One arginine stands out on this face of G2/mitotic-specific cyclin-B3: it projects from a helix into a ring of acidic side chains on the starting antibody. The target comes from the Neoptera, a group of winged insects, and the sequence may cover only one domain.

Target: MEINLLKVCDFDLGIPLSYRFLRRYARCAKVTMPVLTLARYILEYSLMDYATVSILDSKLAAASLYLALQMKKIGGWNETLQFYSGYRLEHIMSTVHLLNNGLHRKPREQLSTVRNKYSHKIFFEVAKTPLITNELLKP

Starting antibody Fv: VH: QVQLVQSGAEVKKPGASVKVSCKASGYTFTSYIIQWVRQAPGQGLEWMGEIDPKLDDTEYTENFKDRVTMTRDTSTSTVYMELSSLRSEDTAVYYCARLGLISLEFPYLDVWGQGTLVTVSS VL: DIQMTQSPSSLSASVGDRVTITCGASENIGVFVNWYQQKPGKAPKLLIYGASILEDGVPSRFSGSGSGTDFTLTISSLQPEDFATYYCQNSYTPTGTFGQGTKVEIK

Co-folded model of the target and the binder:
């Protein structure tokens, strides 16, 4: 049902560059699909926010992954992620805060569609993951 | 028409190397990841690895990590898979395939090359 | 790596039979399973993704079910063109491991 709707809306424009960076980082850090799906939700959610328009795809991907790791209480930004992404944690933290602030705001109509998509069990219900405060996001 | 066209069959001796080419056409080459899958006679499918032609980024399964190299040439829209130190059990059909993504969430191999038979015999 | 174990390895069936093939994953992979059909001398063809969703152009006699570690492909009424080998594939991790295959043969 929901999958058929998503398929109808899909455009075959190749795999987006930000997702390819995210997939690379996730592969190198051996991240499982639930964590990757949460990171992807955060990334897709962020692309609806004009404030992210000037941020590099690689940085958005790195920040999305870090926020996902923190929300799942799995870990931080280790040497493997620093090596493969080229970002130290302090380099991405302002972007992480921006993404987290976006998750805390009341969803607009466009964001409700993204949130509804990622609330389904086929996406591990990642949109229902408890939010984390910026104070708990340790550098 | 989206196509992957592979190089022809090869006969090799044990210890040699083989390099199979896979030429893409009908789509933007650097917008998709290419994976390699092999199938020994009468056997199932075995995932070997992948290459992202935009990022020039590769990943190989543990079984092949020490013997396989995947490369690409963006000017000819071609990926290459080179397998070294060949053994008789490397006799197989080698497929290249494009990684598709339905609804940005469901990866699958959407376009396959015709396969390249590599025979390793003494 | 996640291991995918198919059962049975082969089966014989007649046209019109209901055929069921199972696939077990070594760990919870949600619904991230693809099913492919392969005929002799041909590359595999996608039938089902997301455990249960039919690819466009695939006949409705094919269905998929399951989540977690146990998955099933069902052919409700086997047709002559369905005699082939079927593979499940993990799509939960970037390393997309395949099951061993199930060969469906004419009885």
């Amino acid at each position: 049902m929901e999958i058929n709707l998503l398929k109808v809306c899909d455009f075959d424009l190749g795999i987006p560059l930000s997702y390819r960076f995210l997939r690379r980082y996730a592969r190198c850090a051996k991240v499982t699909m639930p964590v990757l799906t949460l990171a992807r939700y955060i990334l897709e959610y962020s692309l609806m926010d004009y404030a992210t328009v000037s941020i590099l795809d690689s940085k958005l991907a790195a920040a999305s992954l870090y926020l996902a790791l923190q929300m799942k209480k799995i870990g931080g930004w280790n040497e493997t992620l620093q090596f493969y992404s080229g970002y130290r944690l302090e380099h991405i933290m302002s972007t992480v805060h921006l993404l987290n602030n976006g998750l805390h705001r009341k969803p607009r109509e466009q964001l409700s569609t993204v949130r509804n998509k990622y609330s389904h069990k086929i996406f591990f219900e990642v949109a229902k993951t408890p939010l984390i405060t910026n104070e708990l996001l340790k550098p | 028409q989206v196509q992957l066209v592979q190089s022809g069959a090869e006969v090799k001796k044990p210890g040699a190397s083989v390099k199979v080419s896979c030429k893409a056409s009908g789509y933007t080459f650097t917008s998709y990841i290419i994976q390699w899958v092999r199938q020994a006679p009468g056997q199932g499918l075995e995932w070997m690895g992948e290459i992202d032609p935009k990022l020039d980024d590769t990943e190989y399964t543990e079984n092949f990590k020490d013997r396989v190299t995947m490369t690409r040439d963006t000017s000819t829209s071609t990926v290459y898979m080179e397998l070294s130190s060949l053994r008789s059990e490397d006799t197989a059909v080698y497929y290249c395939a494009r990684l598709g993504l339905i609804s940005l969430e469901f990866p699958y191999l959407d376009v396959w090359g015709q396969g390249t038979l590599v025979t390793v015999s003494s | 790596d996640i291991q995918m174990t198919q059962s049975p390895s082969s089966l014989s069936a007649s046209v019109g039979d209901r055929v069921t093939i199972t696939c077990g994953a070594s760990e919870n992979i949600g619904v991230f399973v693809n099913w492919y059909q392969q005929k002799p001398g041909k590359a595999p063809k996608l039938l089902i993704y997301g455990a249960s969703i039919l690819e466009d152009g695939v006949p409705s006699r094919f269905s998929g079910s399951g989540s977690g570690t146990d998955f099933t492909l069902t052919i409700s009424s086997l047709q002559p063109e369905d005699f082939a080998t079927y593979y499940c594939q993990n799509s939960y991790t970037p390393t997309g491991t395949f099951g061993q295959g199930t060969k469906v043969e004419i009885k």

Every structure and binding outcome here is a computer prediction, with nothing measured at the bench. Antibody residues are marked HC (heavy chain) or LC (light chain), and unmarked residues, such as that arginine, Arg27, belong to the target. Numbering runs sequentially along each chain. Each variant is built on and compared with the best design so far, initially the starting antibody.

## Variant 1: HC 52

Problem: HC Asp52, in CDR-H2, forms a salt bridge with Arg20. Is HC D52W bad news for binding?

Solution: Yes, it is predicted to be very bad news. The variant has no reliable docked position. Tryptophan removes the charge that complements Arg20 and adds considerable bulk, and either could be responsible.

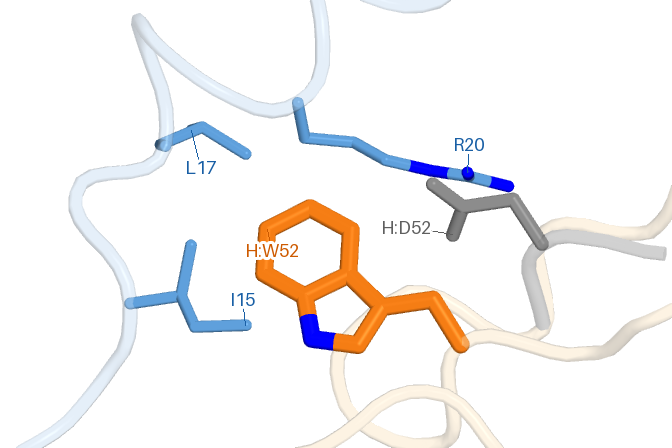
HC D52W near Ile15, Leu17 and Arg20, with the old side chain in gray, the new one in orange and target residues in blue. Throughout, dashed lines are the polar contacts of just the one model drawn; the text counts only contacts that most of the models share.

## Variant 2: HC 52 and LC 53

Problem: HC D52N alters the same partner of Arg20, while LC I53K changes a CDR-L2 residue with no lasting target contact. What is the outcome for complex formation?

Solution: Complex formation is predicted to be strongly disfavoured, again with an uncertain pose. Asparagine is about the size of aspartate, so lost charge would explain both results at HC 52, although the added lysine may contribute.

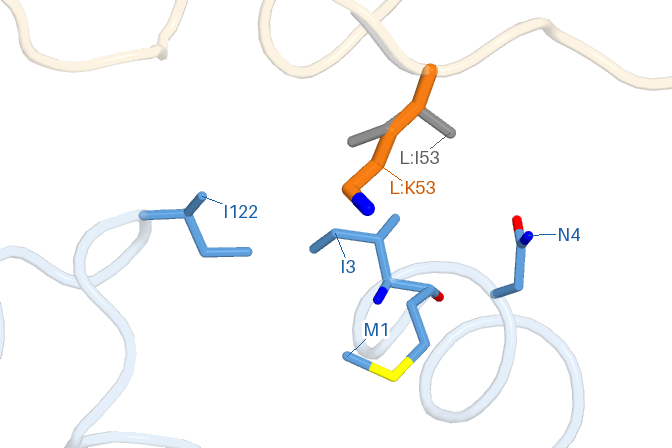
LC I53K near Met1, Ile3, Asn4 and Ile122, with the variant laid onto the earlier design's pose.

## Variant 3: HC 30

Problem: HC Thr30, in CDR-H1, makes a backbone hydrogen bond to Arg20. Can I order HC T30Y without worrying about losing binding?

Solution: Yes, predicted binding holds steady. HC Tyr30 keeps the bond, presumably because a main-chain interaction depends little on the side chain.

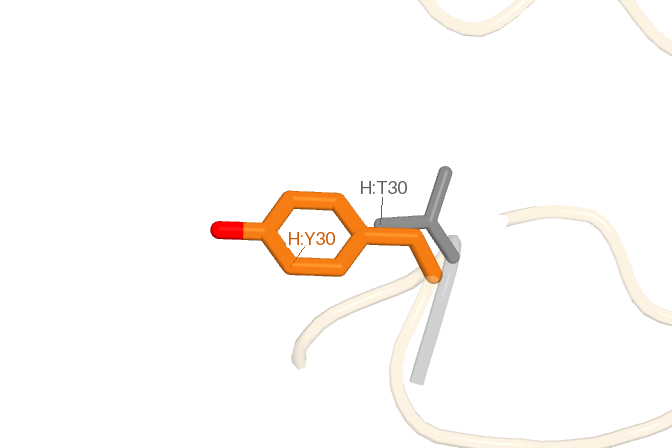
HC T30Y, with no target residue close enough to be drawn.

## Variant 4: HC 32

Problem: HC Tyr32, in CDR-H1, hydrogen bonds to Asp12 and the backbone of Gly14, and rests against that glycine. Does HC Y32N spell trouble for binding?

Solution: No, the prediction is neither good nor bad. HC Asn32 only brushes Gly14 and Arg20, which suggests that the tyrosine's bonds to this target loop add little overall.

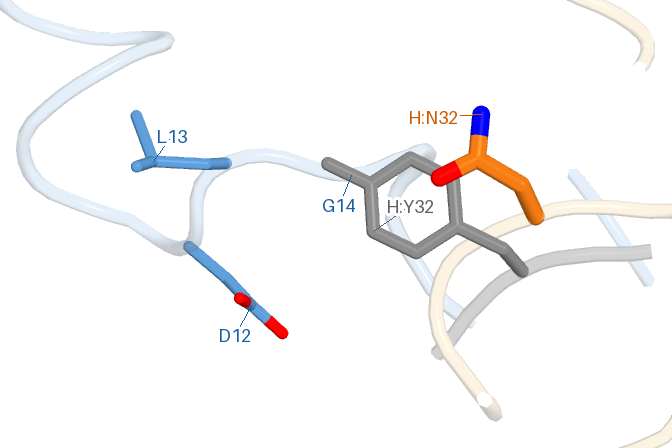
HC Y32N beside Asp12, Leu13 and Gly14.

## Variant 5: HC 104 and 106

Problem: In CDR-H3, HC Leu104 sits against Pro16 and makes a backbone hydrogen bond to Arg40, while HC Phe106 grazes Ile122. How do HC L104I and HC F106V affect complex formation?

Solution: They are predicted to leave it essentially unaffected. HC Ile104 gives up the leucine's contacts and just reaches Phe123, but HC Val106 settles against Ile122 and HC Pro107 meets Met33. The losses and gains may cancel.

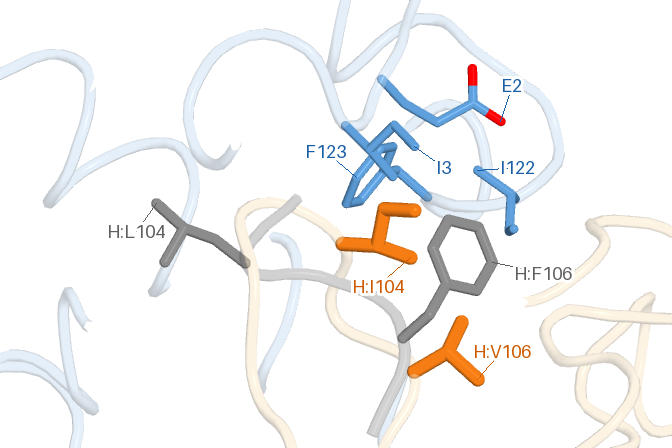
HC L104I and HC F106V near Glu2, Ile3, Ile122 and Phe123, with the old binder laid onto the new pose.

## Variant 6: HC 50

Problem: HC Glu50, in CDR-H2, forms salt bridges with Arg23 and Arg27. Can I order HC E50M and expect to keep binding?

Solution: No, predicted binding drops sharply, and the pose becomes unreliable. Methionine offers similar reach without the charge, probably leaving these neighbouring arginines poorly compensated.

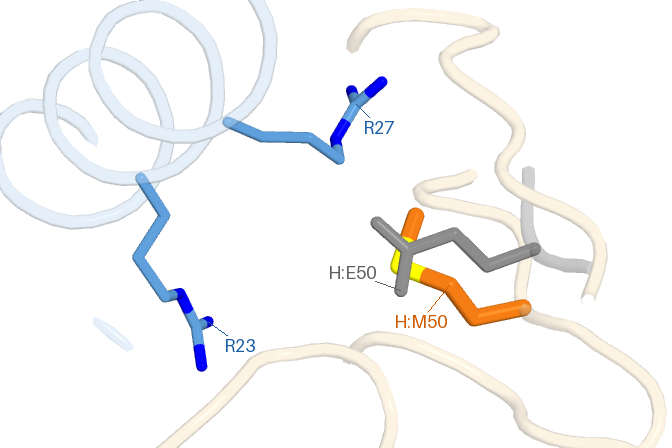
HC E50M facing Arg23 and Arg27.

## Variant 7: LC 54

Problem: LC Leu54, in CDR-L2, has no consistent contact with the target. Is LC L54P bad news for binding?

Solution: No, it is predicted to be neutral. The proline also stays clear of the target, so any restriction it places on the backbone seems not to reach the interface.

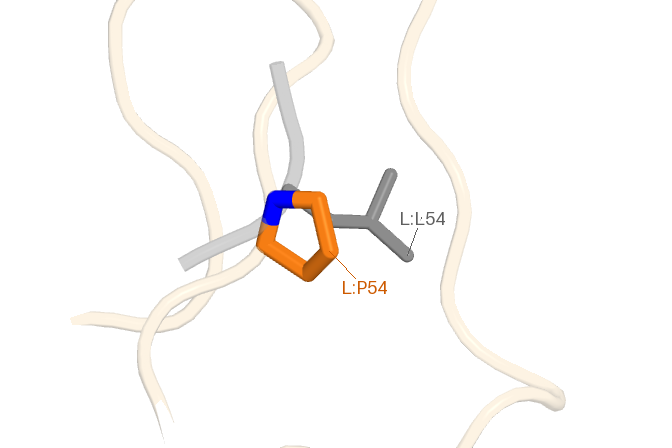
LC L54P, with no target residue near enough to show.

## Variant 8: HC 103 and 104

Problem: HC Ser103 lightly touches Lys117, and HC Leu104 contacts Pro16 and Arg40. What do HC S103Y and HC L104V do to complex formation?

Solution: The prediction is little change. HC Tyr103 reaches Leu6 and Asp10, while HC Val104 lies against Tyr19 and Arg40 without the backbone hydrogen bond. CDR-H3 appears to trade one set of contacts for another of similar value.

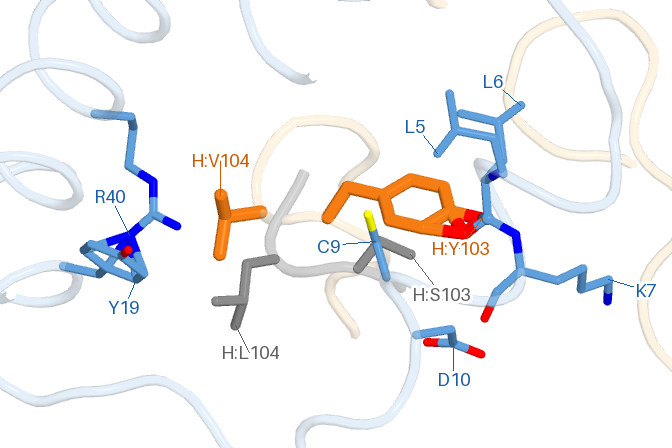
HC S103Y and HC L104V with target residues including Leu6, Asp10, Tyr19 and Arg40.

## Variant 9: HC 55

Problem: HC Leu55, in CDR-H2, leans on Phe21. Is HC L55V safe to order?

Solution: No, binding is expected to drop. The shorter valine misses Phe21 and only skims Leu17, while HC Asp57 and HC Glu59 lose their salt bridges to Arg27. Leucine's reach may hold the loop where those acids can engage.

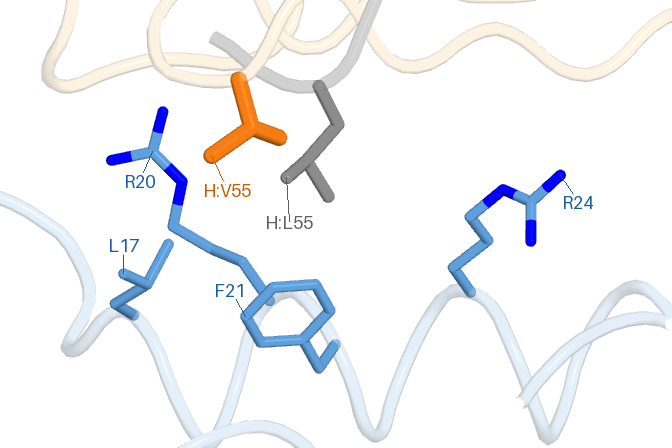
HC L55V among Leu17, Arg20, Phe21 and Arg24.

## Variant 10: HC 31 and LC 49

Problem: HC Ser31, in CDR-H1, shares a backbone-to-backbone hydrogen bond with Ile15, and framework residue LC Tyr49 has no regular target contact. Are HC S31T and LC Y49F bad news for binding?

Solution: Yes, the prediction is bad news. With no trustworthy pose, there are no contacts to explain why, and neither of these conservative replacements can be singled out.

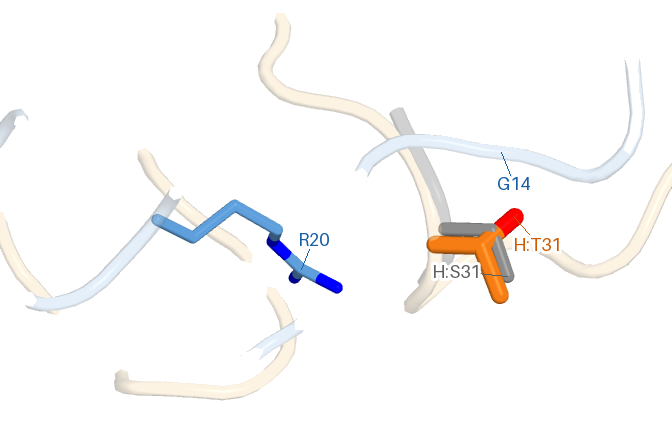
HC S31T near Gly14 and Arg20.

## Variant 11: HC 106 and LC 91

Problem: HC Phe106 grazes Ile122, and LC Ser91, in CDR-L3, grazes Met33. What is the outcome of HC F106Y with LC S91T for complex formation?

Solution: It is predicted to be about the same. HC Tyr106 presses against Ile122 as LC Val31 lets go of it, and LC Thr91 still only brushes Met33. HC Ser103 gains contact with Phe123, HC Pro107 meets Met33, and LC Tyr92 makes a backbone hydrogen bond with that methionine. Extra contacts evidently need not improve a prediction.

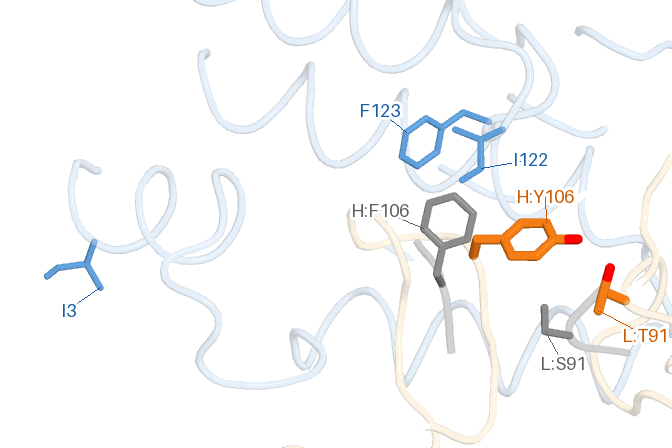
HC F106Y and LC S91T, shown with Ile3, Ile122 and Phe123.

## Variant 12: HC 105

Problem: HC Glu105, in CDR-H3, forms salt bridges with Arg40 and Lys117, lies against Lys117 and Phe123, and sits close to Glu44. Can I order HC E105S without worrying about losing binding?

Solution: Yes, predicted binding improves, making this the best design so far. HC Ser105 keeps the Phe123 contact and makes a backbone hydrogen bond to Arg40. Relief from repulsion by Glu44 probably outweighs the lost salt bridges.

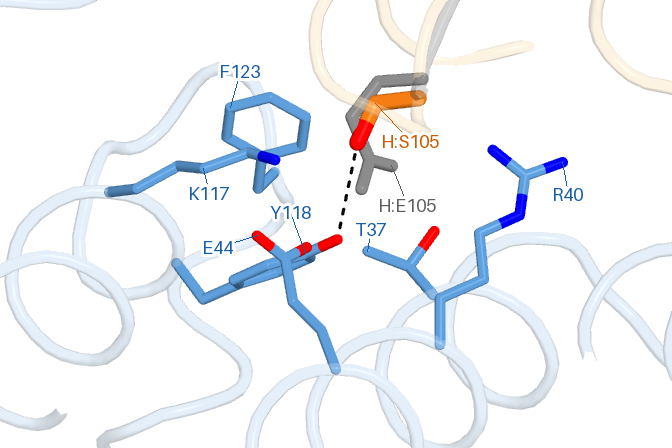
HC E105S with Arg40, Glu44, Lys117 and Phe123.

## Variant 13: HC 31 and 104

Problem: With HC E105S in place, HC Leu104 rests on Pro16 and Glu44, and HC Ser31 retains its backbone bond with Ile15. Do HC S31N and HC L104A spell trouble?

Solution: Yes, predicted binding weakens. HC Asn31 bonds to the backbone of Leu13 instead, and HC Ala104 touches only Tyr19. Contacts shift elsewhere too: HC Ile33 gains Arg23, for example, while HC Tyr32 loses its bond to Gly14 and LC Tyr92 leaves Met33. Either a displaced CDR-H1 or the smaller side chain at HC 104 could be the cause.

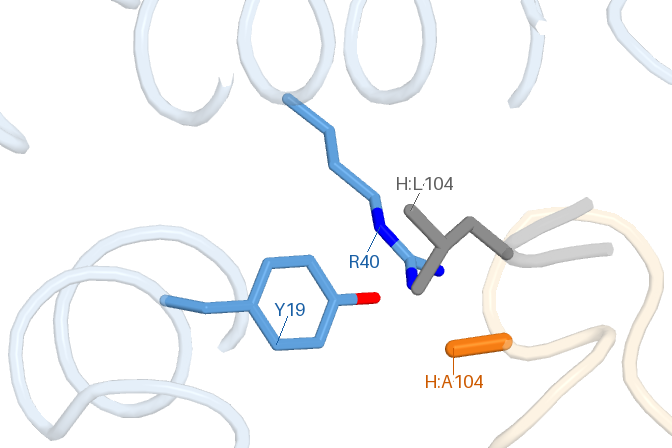
HC L104A near Tyr19 and Arg40, with the old binder laid onto the new pose.

## Variant 14: HC 107

Problem: HC Pro107, in CDR-H3, makes no stable target contact in the best design so far. How does HC P107E affect complex formation?

Solution: Complex formation is predicted to be favoured, and the replacement is kept. HC Glu107 forms salt bridges with Arg23 and Arg40 and hydrogen bonds to Tyr19. Elsewhere, HC Arg98 pairs with Asp12, HC Tyr32 meets Ile15 and HC Ile33 meets Arg23. An acid seems to suit this spot because it reaches the arginines without the close approach to Glu44 seen at HC 105.

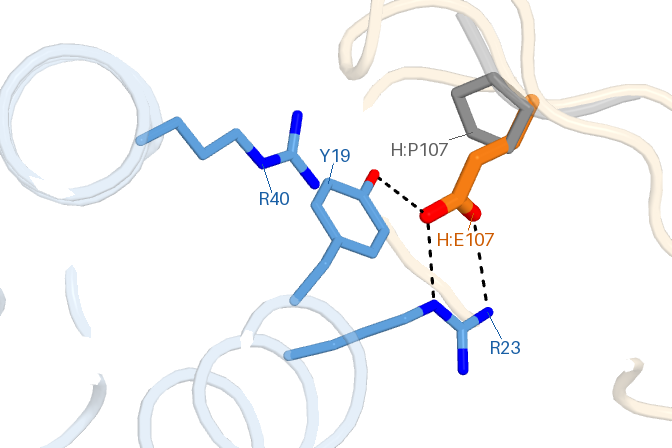
HC P107E with Tyr19, Arg23 and Arg40.

## Variant 15: HC 32

Problem: HC Tyr32 now lies against Asp12, Gly14 and Ile15, hydrogen bonding to Asp12 and the Gly14 backbone. Can I order HC Y32R and expect to keep binding?

Solution: No, binding is predicted to fall. HC Arg32 loses the hydrogen bond to Gly14 but forms a salt bridge with Asp12, and HC Asp57 gains one with Arg24. The contacts do not readily explain the drop. Since neutral asparagine is tolerated in the starting design, positive charge near HC Arg98 and the target's Arg20 may be the problem.

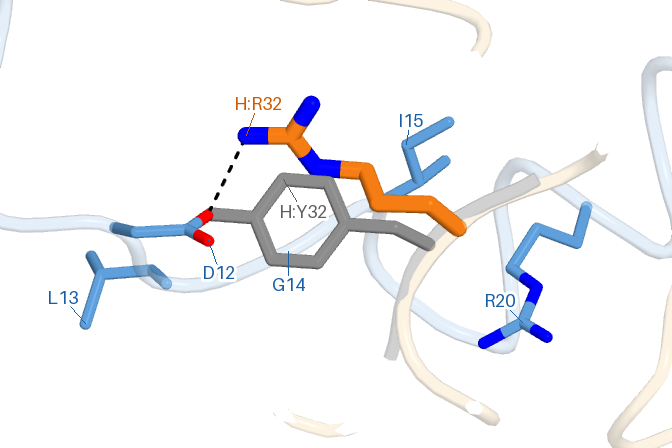
HC Y32R beside Asp12, Gly14, Ile15 and Arg20.

## Variant 16: HC 104 and LC 32

Problem: HC Leu104 contacts Pro16, Tyr19 and Glu44, and LC Phe32, in CDR-L1, rests on Phe124. Are HC L104F and LC F32Y bad news for binding?

Solution: No, they are predicted to be very good news, and both are carried forward. HC Phe104 keeps the leucine's partners and extends to Arg40, Leu43 and Leu47, while HC Glu107 nestles against Tyr19. LC Tyr32 makes only glancing contacts, including Met33 and Phe124. The ring at HC 104 plausibly fills a pocket that smaller side chains cannot, but the paired replacements prevent giving it sole credit.

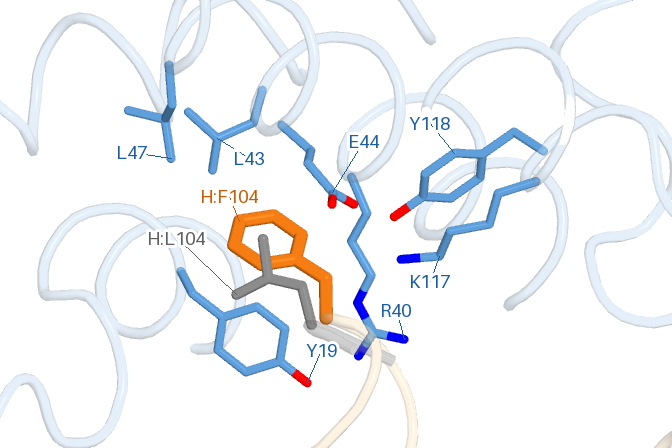
HC L104F among Tyr19, Arg40, Leu43, Glu44 and Leu47.

## Variant 17: HC 104 and 105

Problem: HC Phe104 spans the pocket from Pro16 to Leu47, and HC Ser105 touches Phe123. What do HC F104L and HC S105A do to complex formation?

Solution: It is predicted to be disfavoured. HC Ala105 keeps the Phe123 contact, and HC Leu104 makes a backbone hydrogen bond to Arg40 but falls short of Leu43 and Leu47. HC Asp57 gains a salt bridge with Arg24, while HC Ile33 and HC Asp52 stop packing against Arg20. This supports a role for the phenylalanine, although losing the serine hydroxyl could also matter.

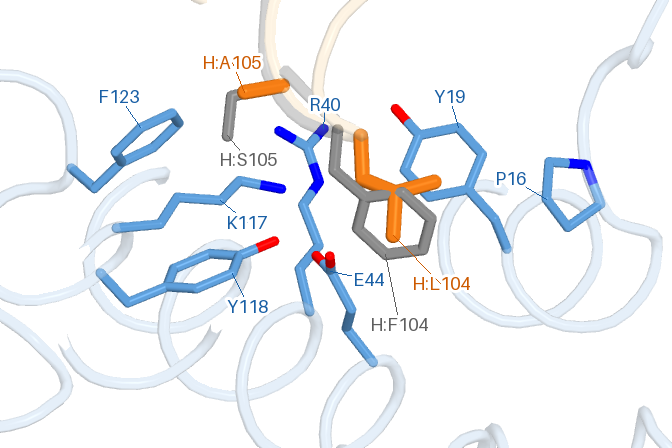
HC F104L and HC S105A with Pro16, Tyr19, Arg40, Glu44 and Phe123.

## What this target wants

Variant 16 is the best overall, carrying HC L104F, HC E105S, HC P107E and LC F32Y. Its modelled interface is confident, and it is predicted to bind far better than the starting antibody.

Final design: VH: QVQLVQSGAEVKKPGASVKVSCKASGYTFTSYIIQWVRQAPGQGLEWMGEIDPKLDDTEYTENFKDRVTMTRDTSTSTVYMELSSLRSEDTAVYYCARLGLISFSFEYLDVWGQGTLVTVSS VL: DIQMTQSPSSLSASVGDRVTITCGASENIGVYVNWYQQKPGKAPKLLIYGASILEDGVPSRFSGSGSGTDFTLTISSLQPEDFATYYCQNSYTPTGTFGQGTKVEIK

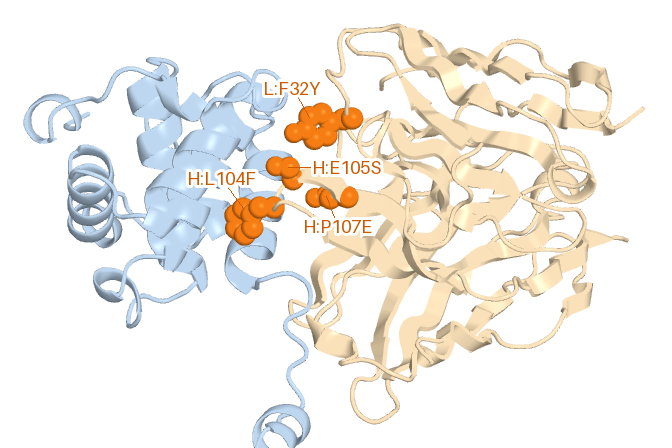
The whole final complex, with the target in pale blue, the binder in pale orange and side chains that differ from the start as orange spheres.

Above all, the predictions favour acids facing the target's arginines: HC Asp52 at Arg20, HC Glu50 at Arg23 and Arg27, and HC Glu107 at Arg23 and Arg40. HC Asp57 and HC Glu59 complete the ring around Arg27, though neither is tested by replacement. At HC 105, near Glu44, a small neutral serine is preferred to an acid.

They also favour hydrophobic side chains with enough reach: leucine at HC 55 against Phe21, and probably phenylalanine at HC 104, in the pocket lined by Pro16, Tyr19, Leu43 and Leu47. HC 30, HC 106 and LC 54 appear more forgiving.

The predictions argue against neutralising HC 50 or HC 52, shortening HC 55 and putting arginine at HC 32. Keeping HC Ser31 is also prudent, since both variants that replace it fare worse, albeit alongside other changes.